Mutating a helical minibinder against Protein rrf2

The target is Protein rrf2 from Desulfovibrionaceae, possibly a single domain of it: MKLTTRSRYGTRMLLDIAMHGSEQPVSIKDIAQRQGISVKYLEKLIRVLRKAGYITSTLGAHGGYQLAHKAEDIPVGDVVYALEEMEAPVECDEENPCCPRMAVCLTRTIWGEAAKAMYRKLNTFTLADLMRDASLCPKNACNISPHATH

The starting binder is: GSRKEELFELLEEKLDDMADMVEELIILVENGEYDFYLMDEVMEVMDDILEIFAELIYDVGVPDEDLDYYYDRFSELEDMFIEVKRKFFKLQ

Folding the sequences together gives this model.
Amino acid sequence: MKLTTRSRYGTRMLLDIAMHGSEQPVSIKDIAQRQGISVKYLEKLIRVLRKAGYITSTLGAHGGYQLAHKAEDIPVGDVVYALEEMEAPVECDEENPCCPRMAVCLTRTIWGEAAKAMYRKLNTFTLADLMRDASLCPKNACNISPHATH
Amino acid sequence: GSRKEELFELLEEKLDDMADMVEELIILVENGEYDFYLMDEVMEVMDDILEIFAELIYDVGVPDEDLDYYYDRFSELEDMFIEVKRKFFKLQ
Repeated sequence: MKLTTRSRYGTRMLLDIAMHGSEQPVSIKDIAQRQGISVKYLEKLIRVLRKAGYITSTLGAHGGYQLAHKAEDIPVGDVVYALEEMEAPVECDEENPCCPRMAVCLTRTIWGEAAKAMYRKLNTFTLADLMRDASLCPKNACNISPHATH
Repeated sequence: GSRKEELFELLEEKLDDMADMVEELIILVENGEYDFYLMDEVMEVMDDILEIFAELIYDVGVPDEDLDYYYDRFSELEDMFIEVKRKFFKLQ
């Protein structure tokens, strides 16, 4: 299961803020330049990450964005989950009865278990882990398109 | 044509491809059908589009605001794709 551009660029943006914003807030223009993406796309990602509570904004001449939590307290899977705007799979019970598509319900647990396994594995890493192991995500070293620029 | 013109032509092509594929995915999901390969193709085209934006902005020097029309198309298609992806996982 491949992650979307939103997850990959959103996680990179959050990591950029963590690495460059410890002393002073980081401007969106600086993030965009370092990451090689448009300011408009970053504005979309910022709205998602602020709503999820991962970043805060500061007004003024030295304003910008900083992490809302310590990097060691931010599991990577939770960030990806927020960026994908995923909802938990619907569990069949008395409050959430199964839909009329019961014929597909037999395969439903396999896909749900695969998604849970993916997020569980991603949650074994924190944002702080990514910061310490910068070699894990140098330019063009990850499972990102070989044509991506940063 | 120039590299700038080539990139804009490619950008239009990729946005049209994405639109066609997302529309097909919407129909499939509404009929209770799955196409993981088509979903992967959409994600690849999304990567291509963002790379083209980056080349236009940072290599060619096109200002962000001159790309608003293309970004708005991309952003709408992305939202539609995310919704299709959510509906697919609800069918699980």

All structures here are modeled, so every effect on binding is a prediction rather than a measurement.

The first mutant of the starting binder, our initial parent, combines Glu44Tyr and Asp79Gln. Glu44, on helix 2, only grazes target Lys2, while Asp79, on helix 3, forms salt bridges with target Arg6 and Lys44. Introduce both and what you get is a predicted decline in binding. The mutant has no reliable placement, and we keep the parent. Removing a carboxylate from between two positive side chains is a plausible cause, although the tyrosine could contribute.

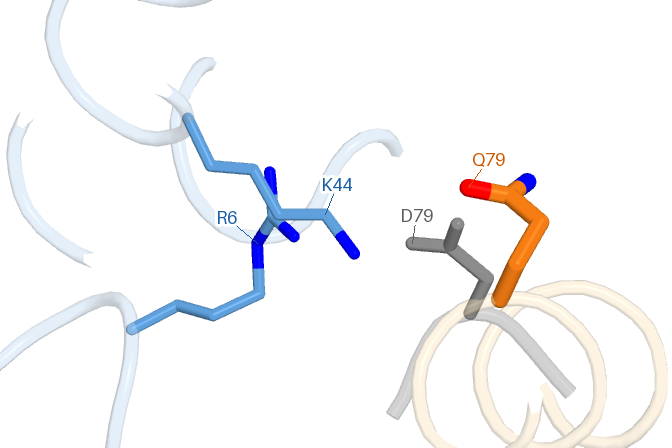
Asp79Gln near target Arg6 and Lys44, with the old side chain gray, the new one orange and target residues blue. These views use one predicted model apiece and draw its polar contacts as dashes; the text follows the consensus of the predictions, so the two can differ.

Next come Leu50Glu and Glu78Trp. Leu50, on helix 2, rests against target Thr5, Tyr9 and Tyr41; Glu78, on helix 3, pairs with target Arg6 and Lys44 and hydrogen-bonds to Tyr41. The predicted net effect is neutral, so the parent stays. The binder shifts: Glu50 hydrogen-bonds to target Ser38, and Trp78 lies against target Arg6, Tyr41, Lys44 and Leu45. These gains may offset the lost salt bridges, which include one from binder Asp47 to target Arg8.

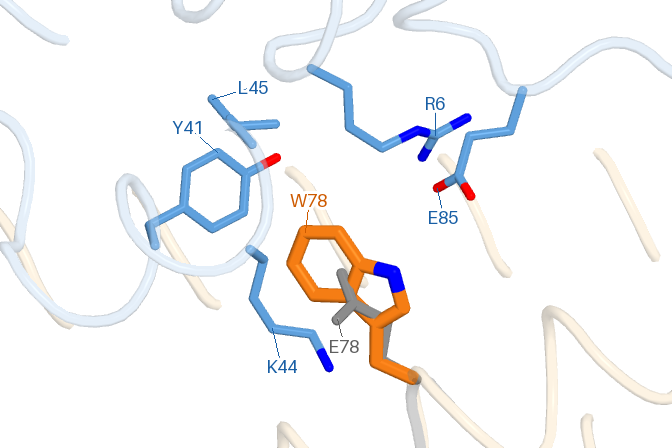
Glu78Trp with target Arg6, Tyr41, Lys44, Leu45 and Glu85, the old binder overlaid on the new pose.

Asp64Glu and Asp68Glu each lengthen an acid on helix 3. Asp64 hardly reaches target Ser38 and Val39, and Asp68 has a salt bridge to target Lys40. Introducing them is predicted to raise binding, and this mutant becomes the parent. Glu64 sits against Ser38 and Val39 and hydrogen-bonds to the backbone of Val39 and Lys40, while Glu68 gives up the salt bridge. The extra methylene at 64 probably brings the carboxylate within reach of those backbone amides.

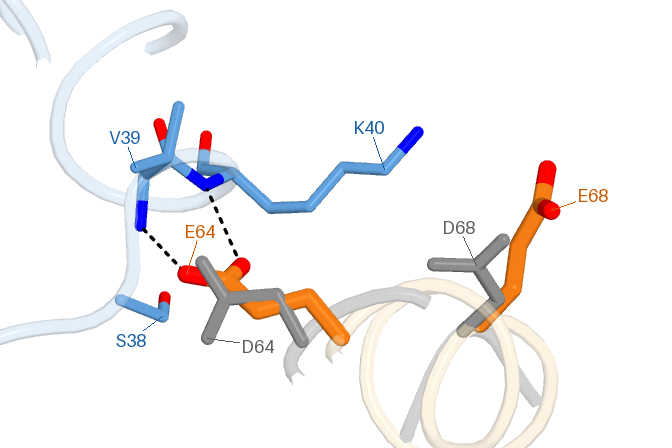
Asp64Glu and Asp68Glu beside target Ser38, Val39 and Lys40.

Glu78Gln and Asp79Glu alter both acids that pair with target Arg6 and Lys44. Predicted binding under these mutations is severely impaired, and they are dropped. No dependable pose emerges. One charge is removed and the other moved outward, which may spoil the pairing. Since position 78 accepted tryptophan in another combination, I suspect Asp79, but neither mutation is tested alone.

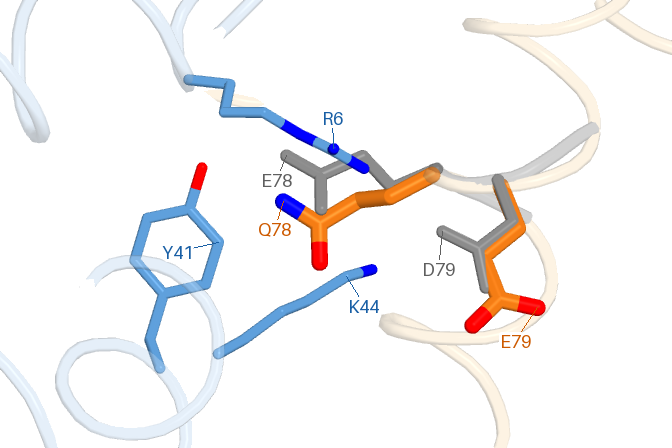
Glu78Gln and Asp79Glu overlaid on the parent's pose, with target Arg6, Tyr41 and Lys44.

Now take Asp40Ile and Phe89Ile. Asp40, on helix 2, brushes target Lys2, and Phe89, late in helix 3, contacts target Met1, Met86 and Trp111. Introduce the two isoleucines and the model gives you weaker binding, so the parent stands. Ile40 finds no consistent partner, and Ile89 retains only Met86. A short, branched side chain probably covers this hydrophobic patch less well than a ring, though losing the acid near Lys2 may also matter.

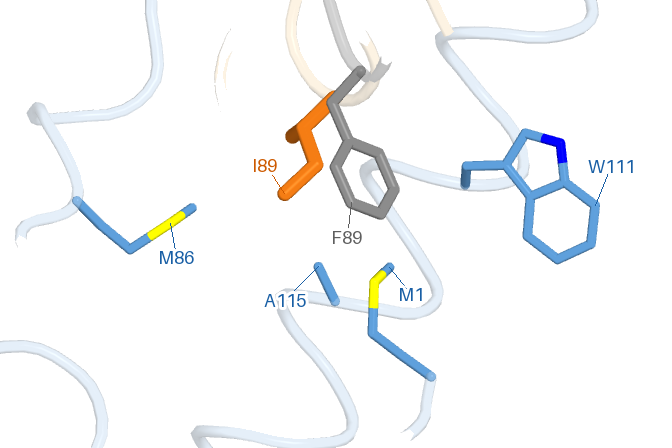
Phe89Ile with target Met1, Met86, Trp111 and Ala115.

Ile57Leu and Glu64Leu flank target Ser38: Ile57 touches it from helix 2, and Glu64 also bonds to the target backbone just beyond it. In summary, the pair is a large predicted setback and is discarded. The model cannot place this binder with confidence. Leucine has no way to accept the hydrogen bonds Glu64 made, which seems a likelier cause than the change of branching at 57.

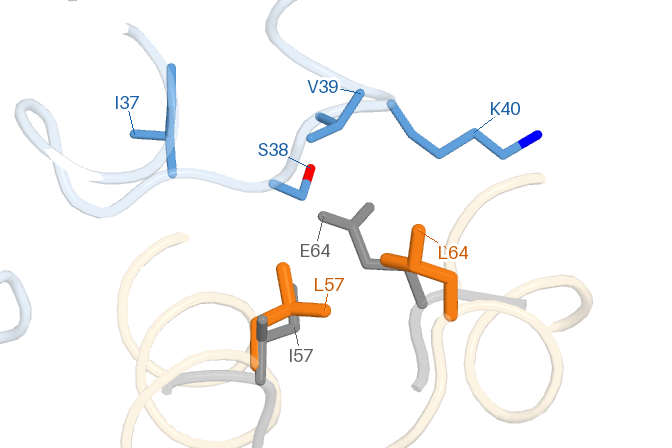
Ile57Leu and Glu64Leu overlaid on the parent's pose, with target Ile37, Ser38, Val39 and Lys40.

Glu64Asp shortens the side chain that bonds to the backbone of target Val39 and Lys40, leaving binder Glu68 in place. Introducing it is expected to lower binding, so Glu64 stays. Asp64 only skims target Ser38, Val39 and Lys40. The charge is the same, so reach appears to be what counts, and this reversal points to position 64 as the source of the earlier gain.

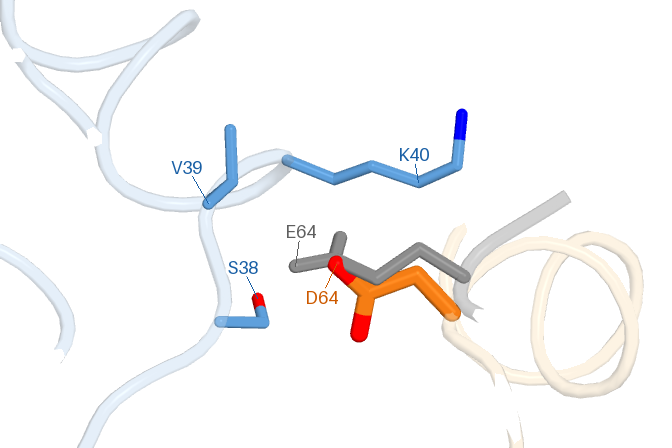
Glu64Asp beside target Ser38, Val39 and Lys40.

Phe36Ile replaces a helix 2 ring that leans on target Trp111. Modeled binding under this mutation is preserved, and the parent is retained. Ile36 makes no persistent contact with the target, so that aromatic pairing apparently contributes little.

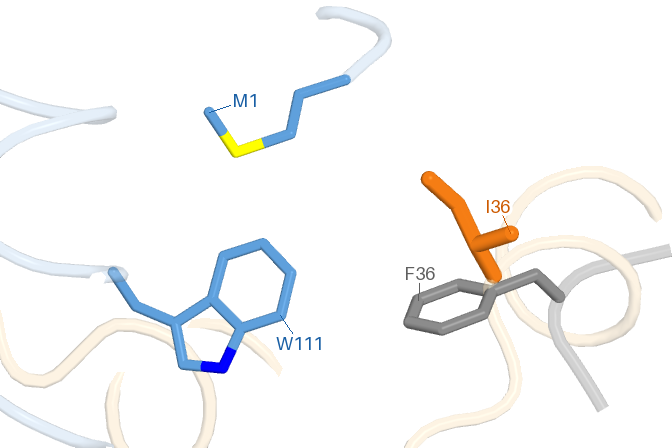
Phe36Ile near target Met1 and Trp111.

Met43Asp changes a helix 2 residue lying against target Lys2 and Thr4. Introduce it and what you get is a large improvement in predicted binding, making this the new parent. Asp43 nestles against target Thr4 and Thr5 and hydrogen-bonds to both the backbone and the side chain of Thr5. That threonine begins a target helix, where an exposed amide and the helix dipole would favor a small acid. This seems to outweigh losses elsewhere, including the salt bridge from binder Asp79 to target Arg6.

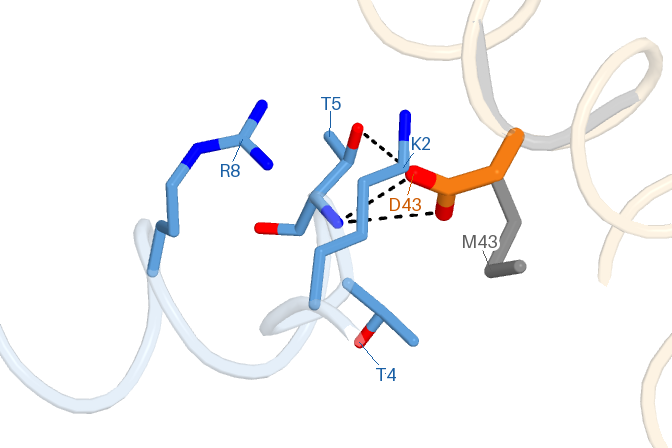
Met43Asp with target Lys2, Thr4, Thr5 and Arg8, the old binder overlaid on the new pose.

Leu50Lys puts a positive charge where leucine now contacts target Tyr9 and Tyr41. The prediction amounts to a major setback, and Leu50 is kept. No convincing complex forms in the model. Glutamate was tolerated here alongside Trp78, so the trouble may be the sign of the charge, with target Arg6 nearby.

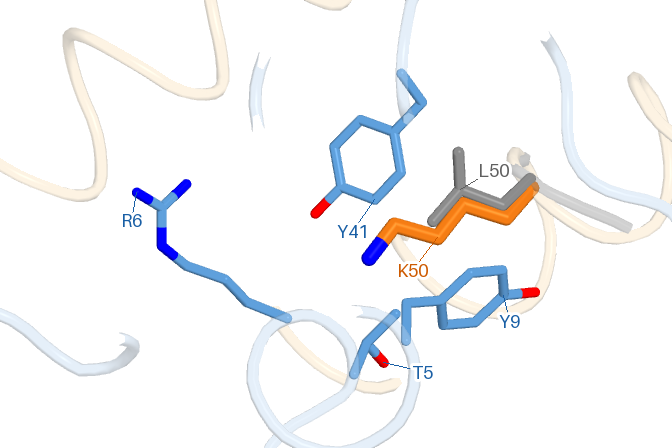
Leu50Lys overlaid on the parent's pose, with target Thr5, Arg6, Tyr9 and Tyr41.

Tyr58Asp removes a helix 2 ring that lies against target Gln33, Gly36 and Ile37 and hydrogen-bonds to the backbone of Ala32 and Ile37. Introducing it is predicted to lower binding sharply, so it is set aside. The pose becomes uncertain. Aspartate is presumably too short to span the gap, and it offers neither the ring's surface nor a hydroxyl donor.

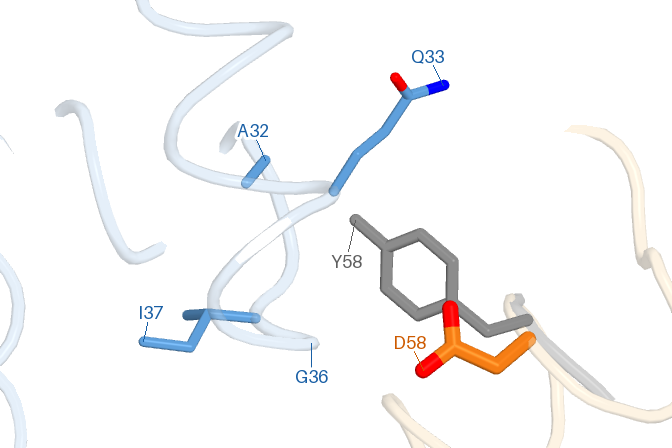
Tyr58Asp overlaid on the parent's pose, with target Ala32, Gln33, Gly36 and Ile37.

Glu64His comes with Gln92Met. In this parent, Glu64 bonds to the backbone of target Val39, and the C-terminal Gln92 touches target Pro89 and Val90. Computed binding under the pair is badly impaired, and neither is adopted. The binder has no well-defined placement. Histidine is probably a poor substitute for a flexible carboxylate, although the methionine's share cannot be separated out.

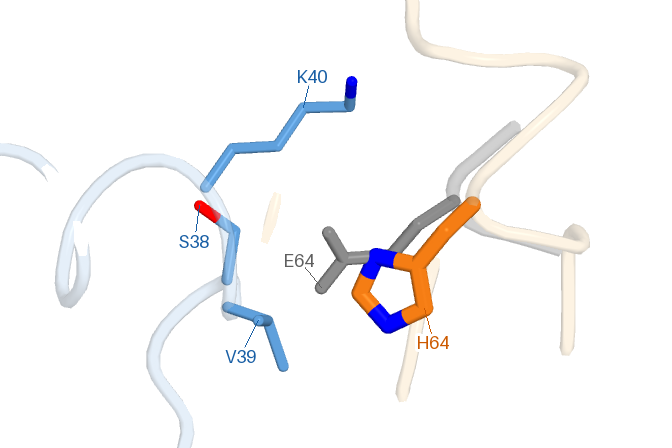
Glu64His overlaid on the parent's pose, with target Ser38, Val39 and Lys40.

Tyr58Leu is paired with Lys85Met. Tyr58 bonds to the backbone of target Ala32 and Ile37, while Lys85, on helix 3, rests on target Met86. Introduce these and you get a steep predicted decline, leaving the parent unchanged. Leu58 contacts only target Gly36 and His147, with no hydrogen bonds, and Met85 has no lasting contact. Taken with Tyr58Asp, this suggests that position 58 needs tyrosine's reach and hydroxyl, though Met85 may add to the loss.

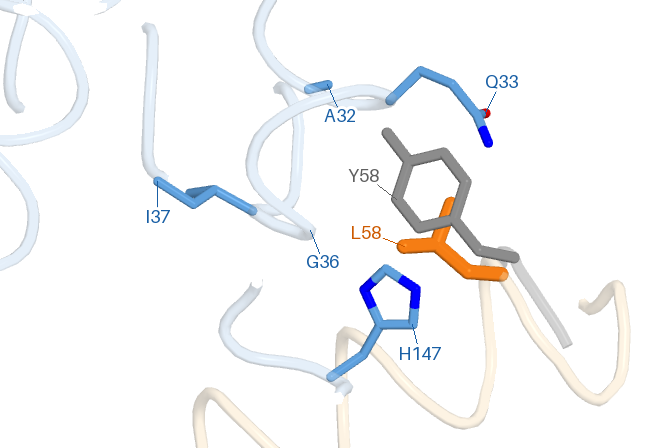
Tyr58Leu with target Ala32, Gln33, Gly36, Ile37 and His147.

Glu44Asp and Tyr71Phe trim two side chains. Glu44 now has a salt bridge to target Lys2, and Tyr71, on helix 3, lies against target Lys40 and Tyr41 and bonds to the Lys40 backbone. Overall, the change is modeled as neutral, and the parent stays. Asp44 keeps the salt bridge, and Phe71 keeps the packing without the hydrogen bond, so the ring seems to matter more than its hydroxyl.

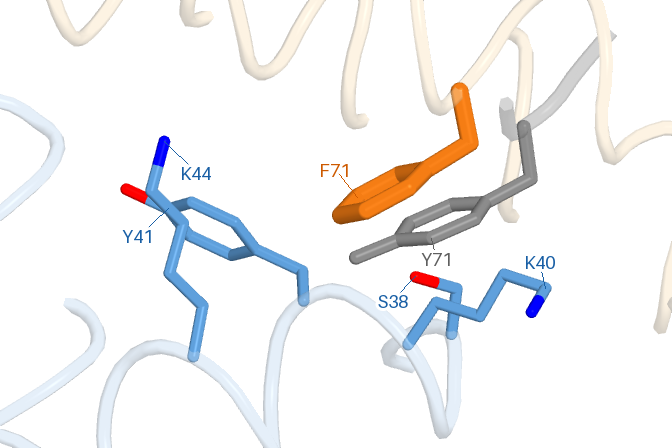
Tyr71Phe with target Ser38, Lys40, Tyr41 and Lys44.

Leu91Met alters the end of helix 3, where leucine just grazes target Arg108. Introducing it should, by prediction, leave binding intact, and it is not carried forward. Met91 reaches target Cys98 and Arg108, while binder Phe89 loses contact with target Pro89. This may be an even trade at the rim of the interface.

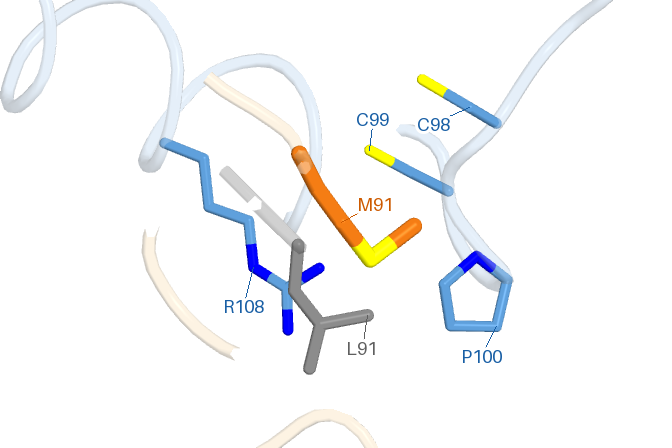
Leu91Met with target Cys98, Cys99, Pro100 and Arg108, the old binder overlaid on the new pose.

Glu44Asp returns with Glu55Asp, both on helix 2. Glu44 pairs with target Lys2, and Glu55 has no regular target partner. Predicted binding under these mutations is preserved, so we stay with the parent. Asp44 again holds Lys2 and Asp55 remains unengaged, suggesting that length matters little at either site. Binder Phe89 again slips off target Pro89 without evident cost.

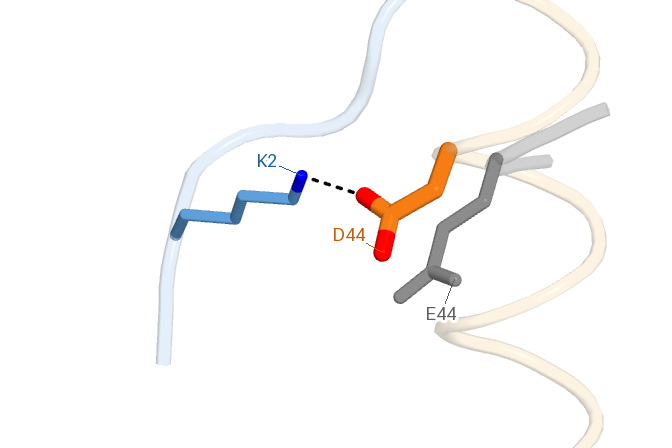
Glu44Asp beside target Lys2.

Glu64Arg is combined with Phe74Tyr. Glu64 contacts target Ser38 and Val39, and Phe74, on helix 3, sits against target Tyr41. Introduce both and the result is a large predicted decline, so they are rejected. No trustworthy pose is found. Arginine cannot accept a hydrogen bond from a backbone amide and brings positive charge near target Lys40, a likely explanation, although the added hydroxyl at 74 is never tested alone.

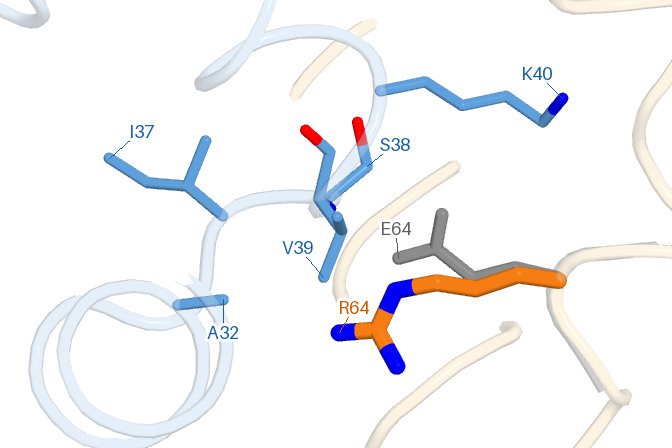
Glu64Arg overlaid on the parent's pose, with target Ala32, Ile37, Ser38, Val39 and Lys40.

The best design carries Met43Asp, Asp64Glu and Asp68Glu. It has a confidently modeled interface and is predicted to bind far better than the starting binder.

Its sequence is: GSRKEELFELLEEKLDDMADMVEELIILVENGEYDFYLMDEVDEVMDDILEIFAELIYDVGVPEEDLEYYYDRFSELEDMFIEVKRKFFKLQ

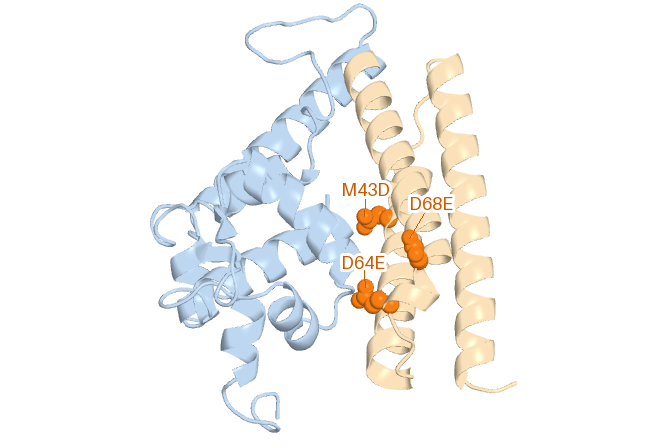
The final complex, with the target pale blue, the binder pale orange and side chains that differ from the start shown as orange spheres.

Against this target, the predictions favor polar groups that meet its backbone at the right distance. On the binder, that means a short acid at 43 for target Thr5, a tyrosine at 58 for target Ala32 and Ile37, and the longer glutamate at 64 for target Val39. Between these anchors, binder Leu50, Phe74 and an aromatic ring at 71 surround target Tyr41. Binder Glu78 and Asp79 complement target Arg6 and Lys44, Asp47 pairs with target Arg8, and either acid at 44 serves target Lys2. Phenylalanine appears preferable at 89, against target Met86, while binder positions 36, 55 and 91 tolerate the substitutions tried.

The predictions argue against shortening Glu64, replacing Tyr58 with a smaller residue, or bringing positive charge to position 50. More tentatively, because the evidence comes from double mutants, they also disfavor hydrophobic or basic residues at 64 and changes to Asp79.